# Side-chain swaps in a nanobody against a bacterial TNase-like protein

The site on this bacterial TNase-like domain-containing protein posed a problem of mixed chemistry. Its largely helical surface set alanine, leucine and isoleucine among acidic and basic side chains, so a binder had to cover nonpolar atoms while accommodating charges of both signs.

Target sequence: MIVEQVRVNYTPDGDTLKVWRTTGNGVEEARIRLAFIDAPELSNPDCYAYAVSARAYLRRLLALNETVEARIHGVDAYGRLIAEVISLRSYAHCGLRLVEGGYAALWQCPQSRGEYYAAQDIAQRKRRGIWKTDGPWQAPWRYR

Starting nanobody (VHH) sequence: EVQLVESGGGLVQAGGSLRLSCVASGITLEDRLLAWYRQPPGNERDWVATIYDDRTYYADSVKGRFTVSRDNAKNTLYLQMNSLEPEDTATYYCWDFWYNIWGQGTLVTVSS

Residues were numbered sequentially along each chain, not by an antibody scheme. All structures were computed, and the outcomes describe predicted interface quality without support from experiment.

The starting nanobody met the target through all three CDR loops and two framework residues. Each variant carried one or more swaps in the binder and was compared with the running best from which it was made.

## Variant 1

L33->F/F97->L gave a large predicted gain and became the running best. In CDR1, L33 had touched only target I122, whereas F33 also covered A118 and A119, small helical residues that leave room for a flat ring. In CDR3, L97 kept the contacts with target R97 and E100 but lacked the one with L96 in this model. The wider nonpolar coverage plausibly helped, although this comparison could not separate the swaps.

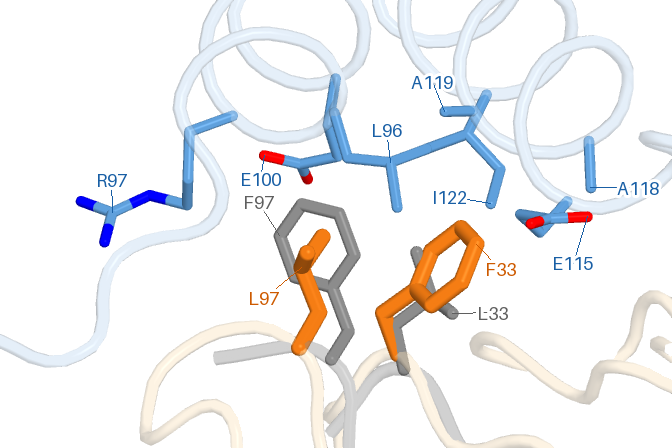
L33->F/F97->L near target L96, R97, E100, A118, A119 and I122, with old side chains gray, new ones orange and target residues blue. These views use one predicted model apiece and draw its polar contacts as dashes; the discussion ignores those that don't recur across predictions.

## Variant 2

D53->E/W98->Y was predicted to be helpful, and both swaps were carried forward. The longer acid in CDR2 preserved the salt bridge to target K126, while tyrosine in CDR3 lay against target R97 as tryptophan had. These unchanged contacts did not explain the gain or assign it to either swap.

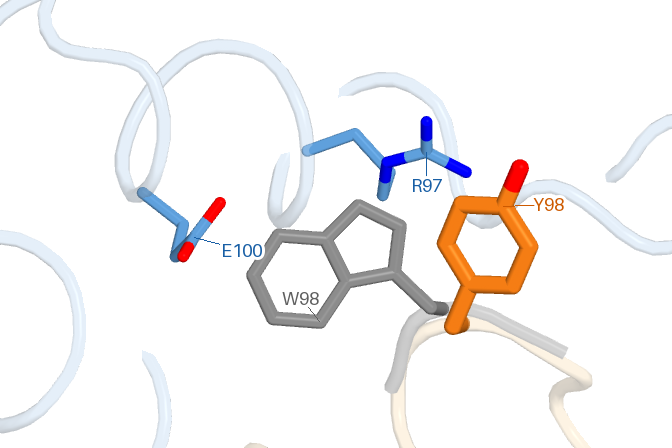
W98->Y beside target R97 and E100.

## Variant 3

Y98->Q was predicted to be harmless but brought no gain, so Y98 stayed. The ring's packing against target R97 gave way to a backbone hydrogen bond with that residue. An aromatic side chain therefore appeared dispensable here.

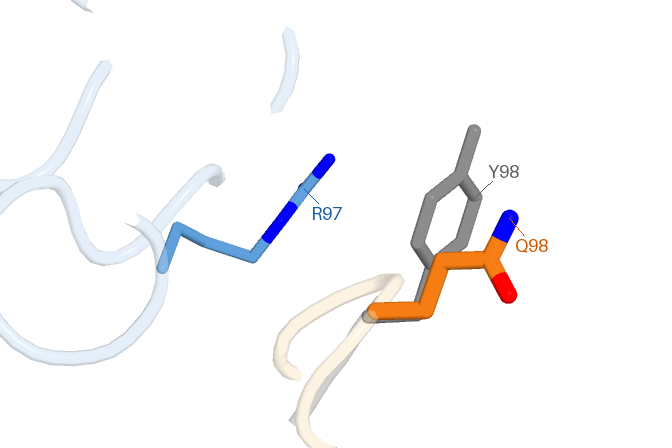
Y98->Q beside target R97.

## Variant 4

F33->I caused a large predicted loss and was discarded. Isoleucine touched target E100 and I122 but left A118 and A119. Hydrogen bonds from binder Y37 to target E115 and from binder N100 to the target Y91 backbone also disappeared. Hydrophobicity alone seemed insufficient without the reach of the ring.

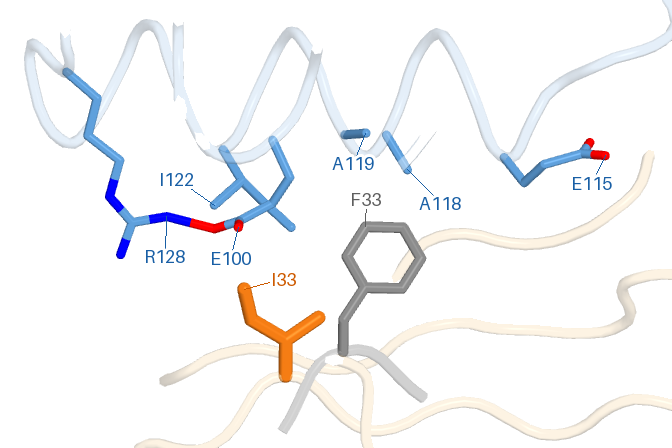
F33->I among target E100, A118, A119 and I122.

## Variant 5

F33->R was predicted to be harmful, and F33 was retained. Arginine traded the ring's nonpolar contacts for packing and a salt bridge with target E100. Binder Y37 also lost its hold on target E115, as did binder T50 on target A118. The new charge pair apparently could not repay these losses along the helix.

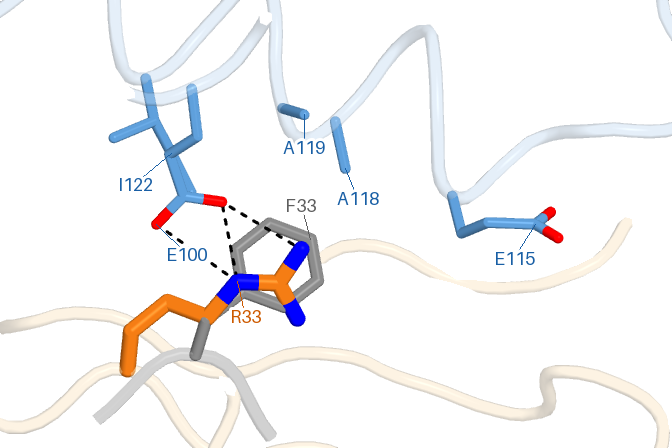
F33->R with target E100, E115, A118, A119 and I122.

## Variant 6

A large predicted loss followed Y98->D, which was dropped. Aspartate replaced packing against target R97 with a backbone hydrogen bond, just as the harmless glutamine had. The contacts thus did not distinguish them, but a negative charge near target E100 was a possible cause.

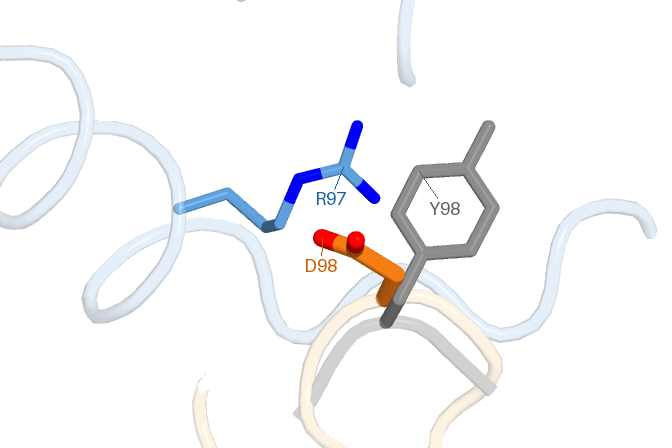
Y98->D next to target R97.

## Variant 7

Y98->D/Y99->L produced a large predicted loss and was set aside. D98 again exchanged packing for a backbone hydrogen bond to target R97, and here lay close to the like-charged target E100. Binder position 99 went from grazing target Y91 to grazing S90, and binder Y37 stopped packing against target E115. Aspartate had been very harmful alone, so the effect of leucine remained unclear.

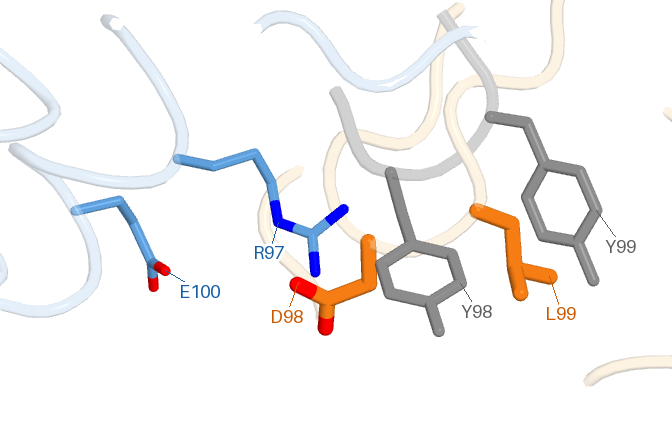
Y98->D/Y99->L near target R97 and E100.

## Variant 8

R55->E/L97->Q was predicted to be very harmful and was rejected. In the running best, binder R55 rested against target R125 despite their like charges, and binder L97 contacted target L96, R97 and E100. The variant could not be placed reliably on the target. Making position 97 polar may have outweighed any relief of repulsion, but neither swap was isolated.

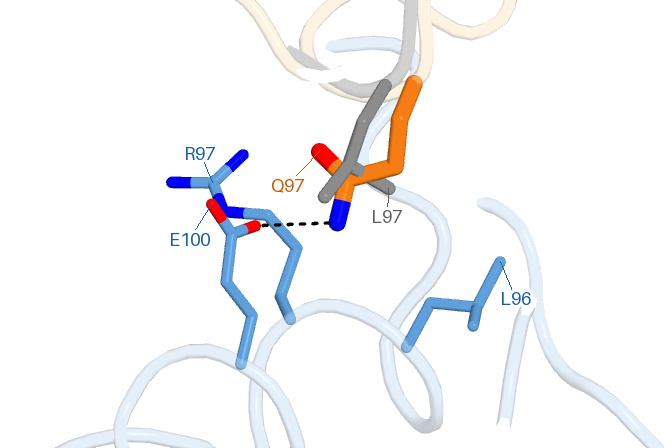
L97->Q with target L96, R97 and E100.

## Variant 9

F33->N led to a predicted loss, leaving the running best unchanged. Asparagine gave up target A118, A119 and I122 to touch and hydrogen-bond with E100. Binder Y98 gained a backbone hydrogen bond to target R97 and binder N100 reached target A92, but binder Y37 parted from target E115. As with arginine, a polar link to E100 may have softened the loss relative to isoleucine.

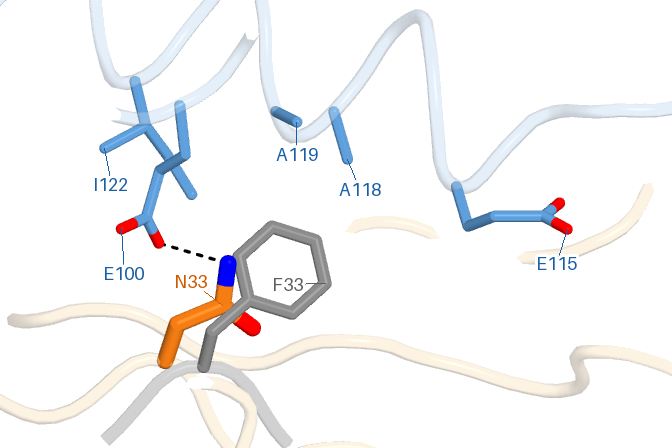
F33->N among target E100, E115, A118, A119 and I122.

## Variant 10

Y52->F/Y98->D incurred a large predicted loss and was not kept. In CDR2, F52 still contacted target I122 but, lacking the hydroxyl, lost the hydrogen bond to target R128. D98 replaced packing with a salt bridge to target R97, which did not rescue the variant. Given the cost of aspartate alone, the value of the hydroxyl could not be judged.

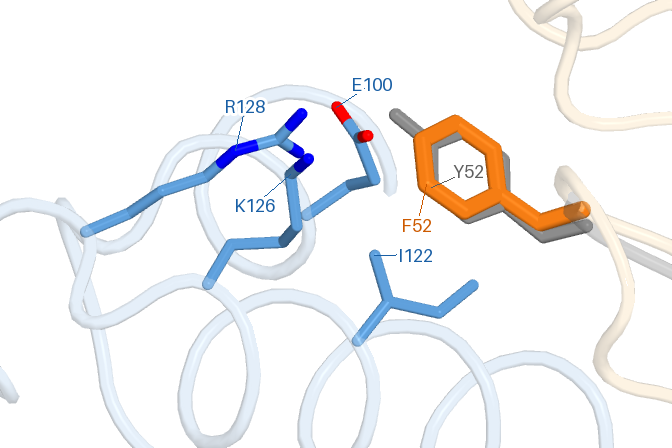
Y52->F near target I122, K126 and R128.

## Variant 11

F33->L/Y98->P was predicted to be strongly harmful and was discarded. L33 only brushed target E100, A119 and I122, while proline kept the contact with target R97. Binder L97 moved from target R97 and E100 to E115, and binder N100 reached target I86 but lost its hydrogen bond to Y91. Proline's restricted backbone may have reshaped CDR3, although its effect was confounded with removal of the F33 ring.

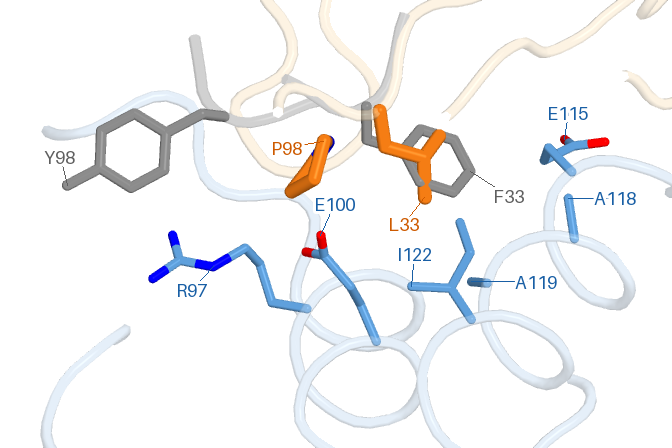
F33->L/Y98->P with target R97, E100, A118, A119 and I122.

## Variant 12

F33->L alone gave a large predicted loss, so phenylalanine stayed. Restoring the starting leucine preserved contact with target I122 but removed those with A118 and A119. This reversal isolated one swap from variant 1 and supported the inference that covering the two alanines mattered.

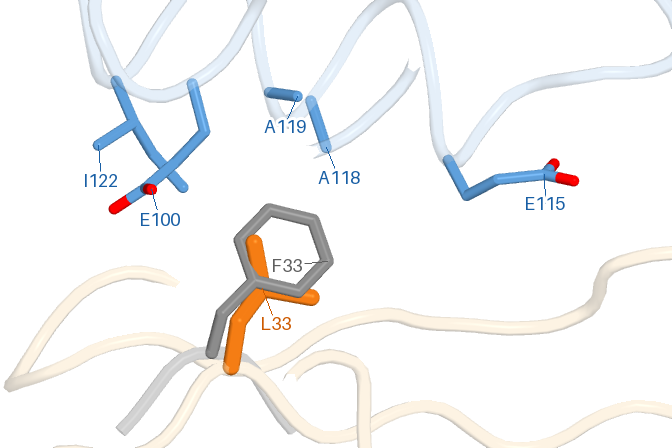
F33->L beside target A118, A119 and I122.

## Variant 13

Y57->R was rejected after a large predicted loss. This CDR2 tyrosine had lain across target A118, D121 and I122 and hydrogen-bonded to D121, whereas arginine touched only target Y117 and A118. Binder E53 gained a salt bridge to target R125, but binder Y37 lost packing against target E115. Tyrosine's combination of ring and hydroxyl probably suited this partly polar patch better than a flexible cation.

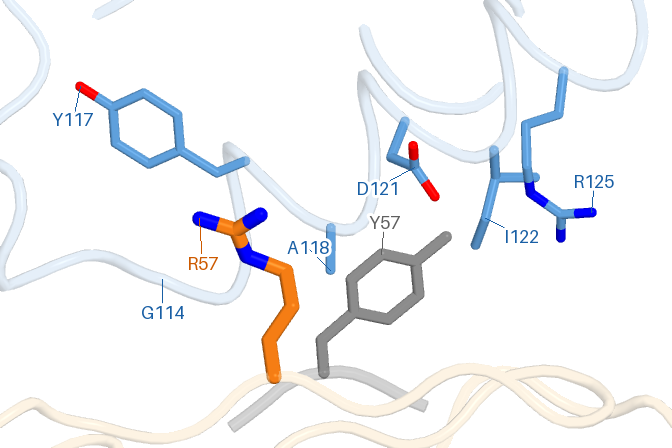
Y57->R with target Y117, A118, D121, I122 and R125.

## Variant 14

Y98->R yielded a predicted gain and became the running best. Packing against target R97 was replaced by proximity between two positive side chains, which is normally unfavorable and did not explain the result. Longer-range attraction to target E100 would fit the order of arginine above tyrosine and glutamine, with aspartate far below, but no such salt bridge appeared.

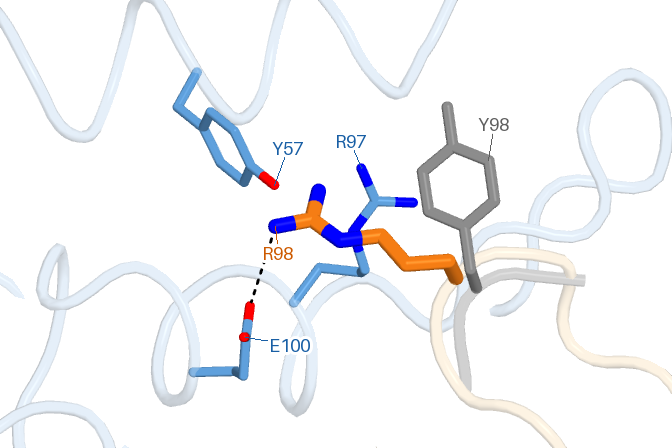
Y98->R near target R97 and E100.

## Variant 15

Y52->N/L97->I resulted in a large predicted loss and was dropped. N52 still touched target I122 but lost the hydrogen bond to R128, while I97 kept target L96 and exchanged R97 and E100 for E115. The nanobody shifted, bringing its W95 against target H93 and E115, separating its W47 from E115, and drawing its F33 and Y57 off target I122. This wider disruption was a likely cause, though either swap could have started it.

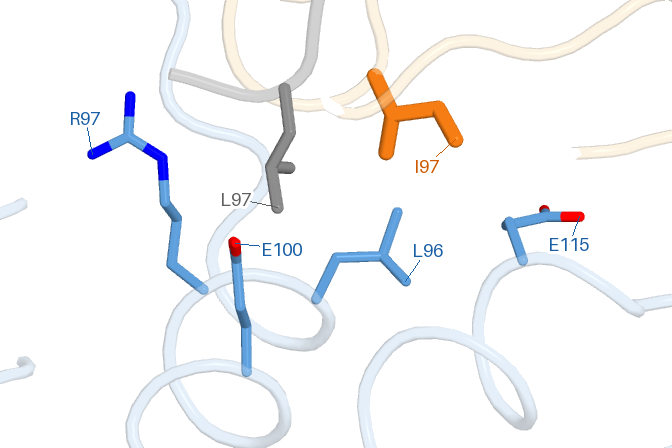
L97->I among target L96, R97, E100 and E115.

## Variant 16

E53->N/L97->D was predicted to be very harmful and was not adopted. No dependable binding arrangement emerged, so new contacts could not be assigned. The swaps removed the charge that had paired with target K126 and put an acid where leucine had met target L96, R97 and E100. Either could have contributed.

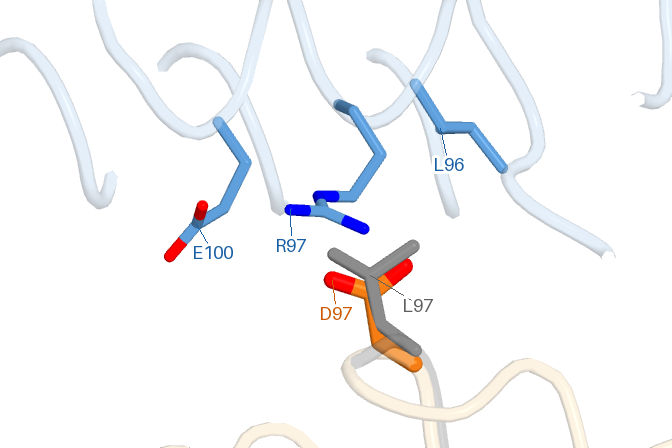
L97->D, with the variant laid onto the earlier design's pose, beside target L96, R97 and E100.

## Variant 17

E53->R brought a large predicted loss, and glutamate was retained. The salt bridge to target K126 became a close approach between positive charges. Turning attraction into repulsion was the simplest explanation.

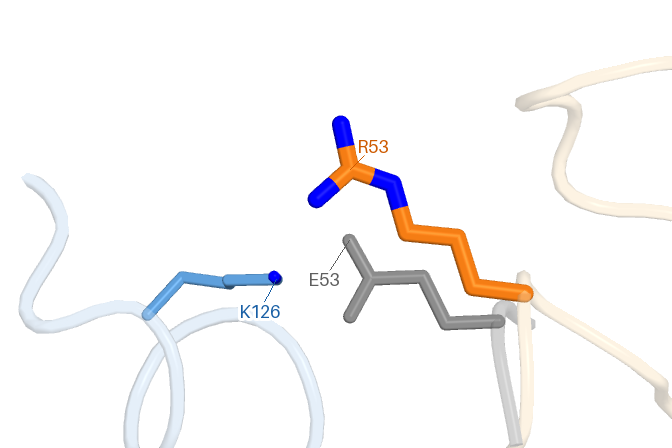
E53->R next to target K126.

## Variant 18

Y99->T was predicted to be helpful and became the running best. Both side chains made only marginal contact with target Y91, so the interface offered no clear explanation. A smaller, beta-branched residue may have favored a useful CDR3 conformation.

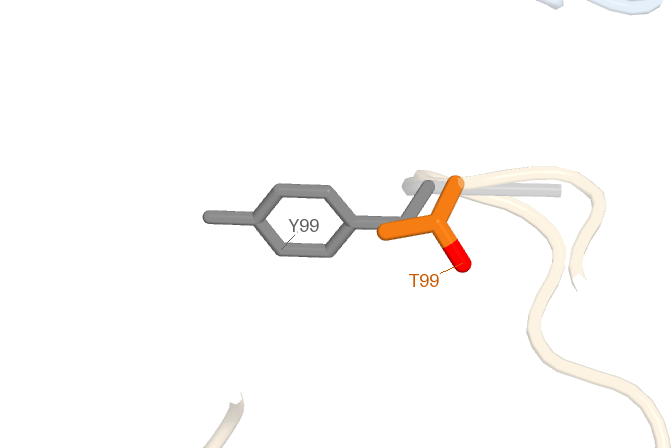
Close-up of Y99->T in the binder.

## The final design and what the predictions favor

Variant 18 was the best design overall. It carried L33->F/D53->E/F97->L/W98->R/Y99->T and showed a large predicted gain over the start, with a confidently modelled interface.

Final sequence: EVQLVESGGGLVQAGGSLRLSCVASGITLEDRFLAWYRQPPGNERDWVATIYEDRTYYADSVKGRFTVSRDNAKNTLYLQMNSLEPEDTATYYCWDLRTNIWGQGTLVTVSS

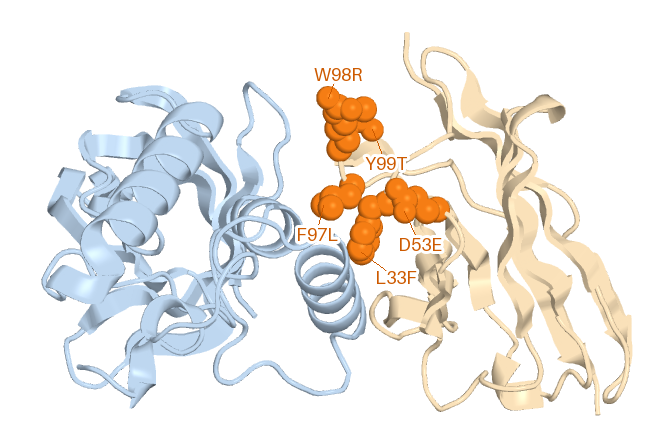
The final complex, with the target pale blue, the binder pale orange and side chains that differ from the start as orange spheres.

The predictions favor aromatic coverage of the target helix bearing A118, A119 and I122, bordered by matched polar groups. Single swaps supported phenylalanine at binder position 33, tyrosine at 57 beside target D121, and an acid at 53 opposite target K126. Binder Y52, bonded to target R128, and binder L97, against target L96, R97 and E100, also appeared worth keeping, although they were changed only in pairs. Binder Y37, W47, T50, W95 and N100 made further contacts but were never varied.

At the interface edge, the predictions favor arginine at binder position 98 and threonine at 99, for reasons the contacts left unresolved. They disfavor aliphatic or polar replacements at 33, arginine at 53 or 57, aspartate at 98 and, less certainly, polar residues at 97. They also argue against sacrificing ring packing on the helix to gain a salt bridge.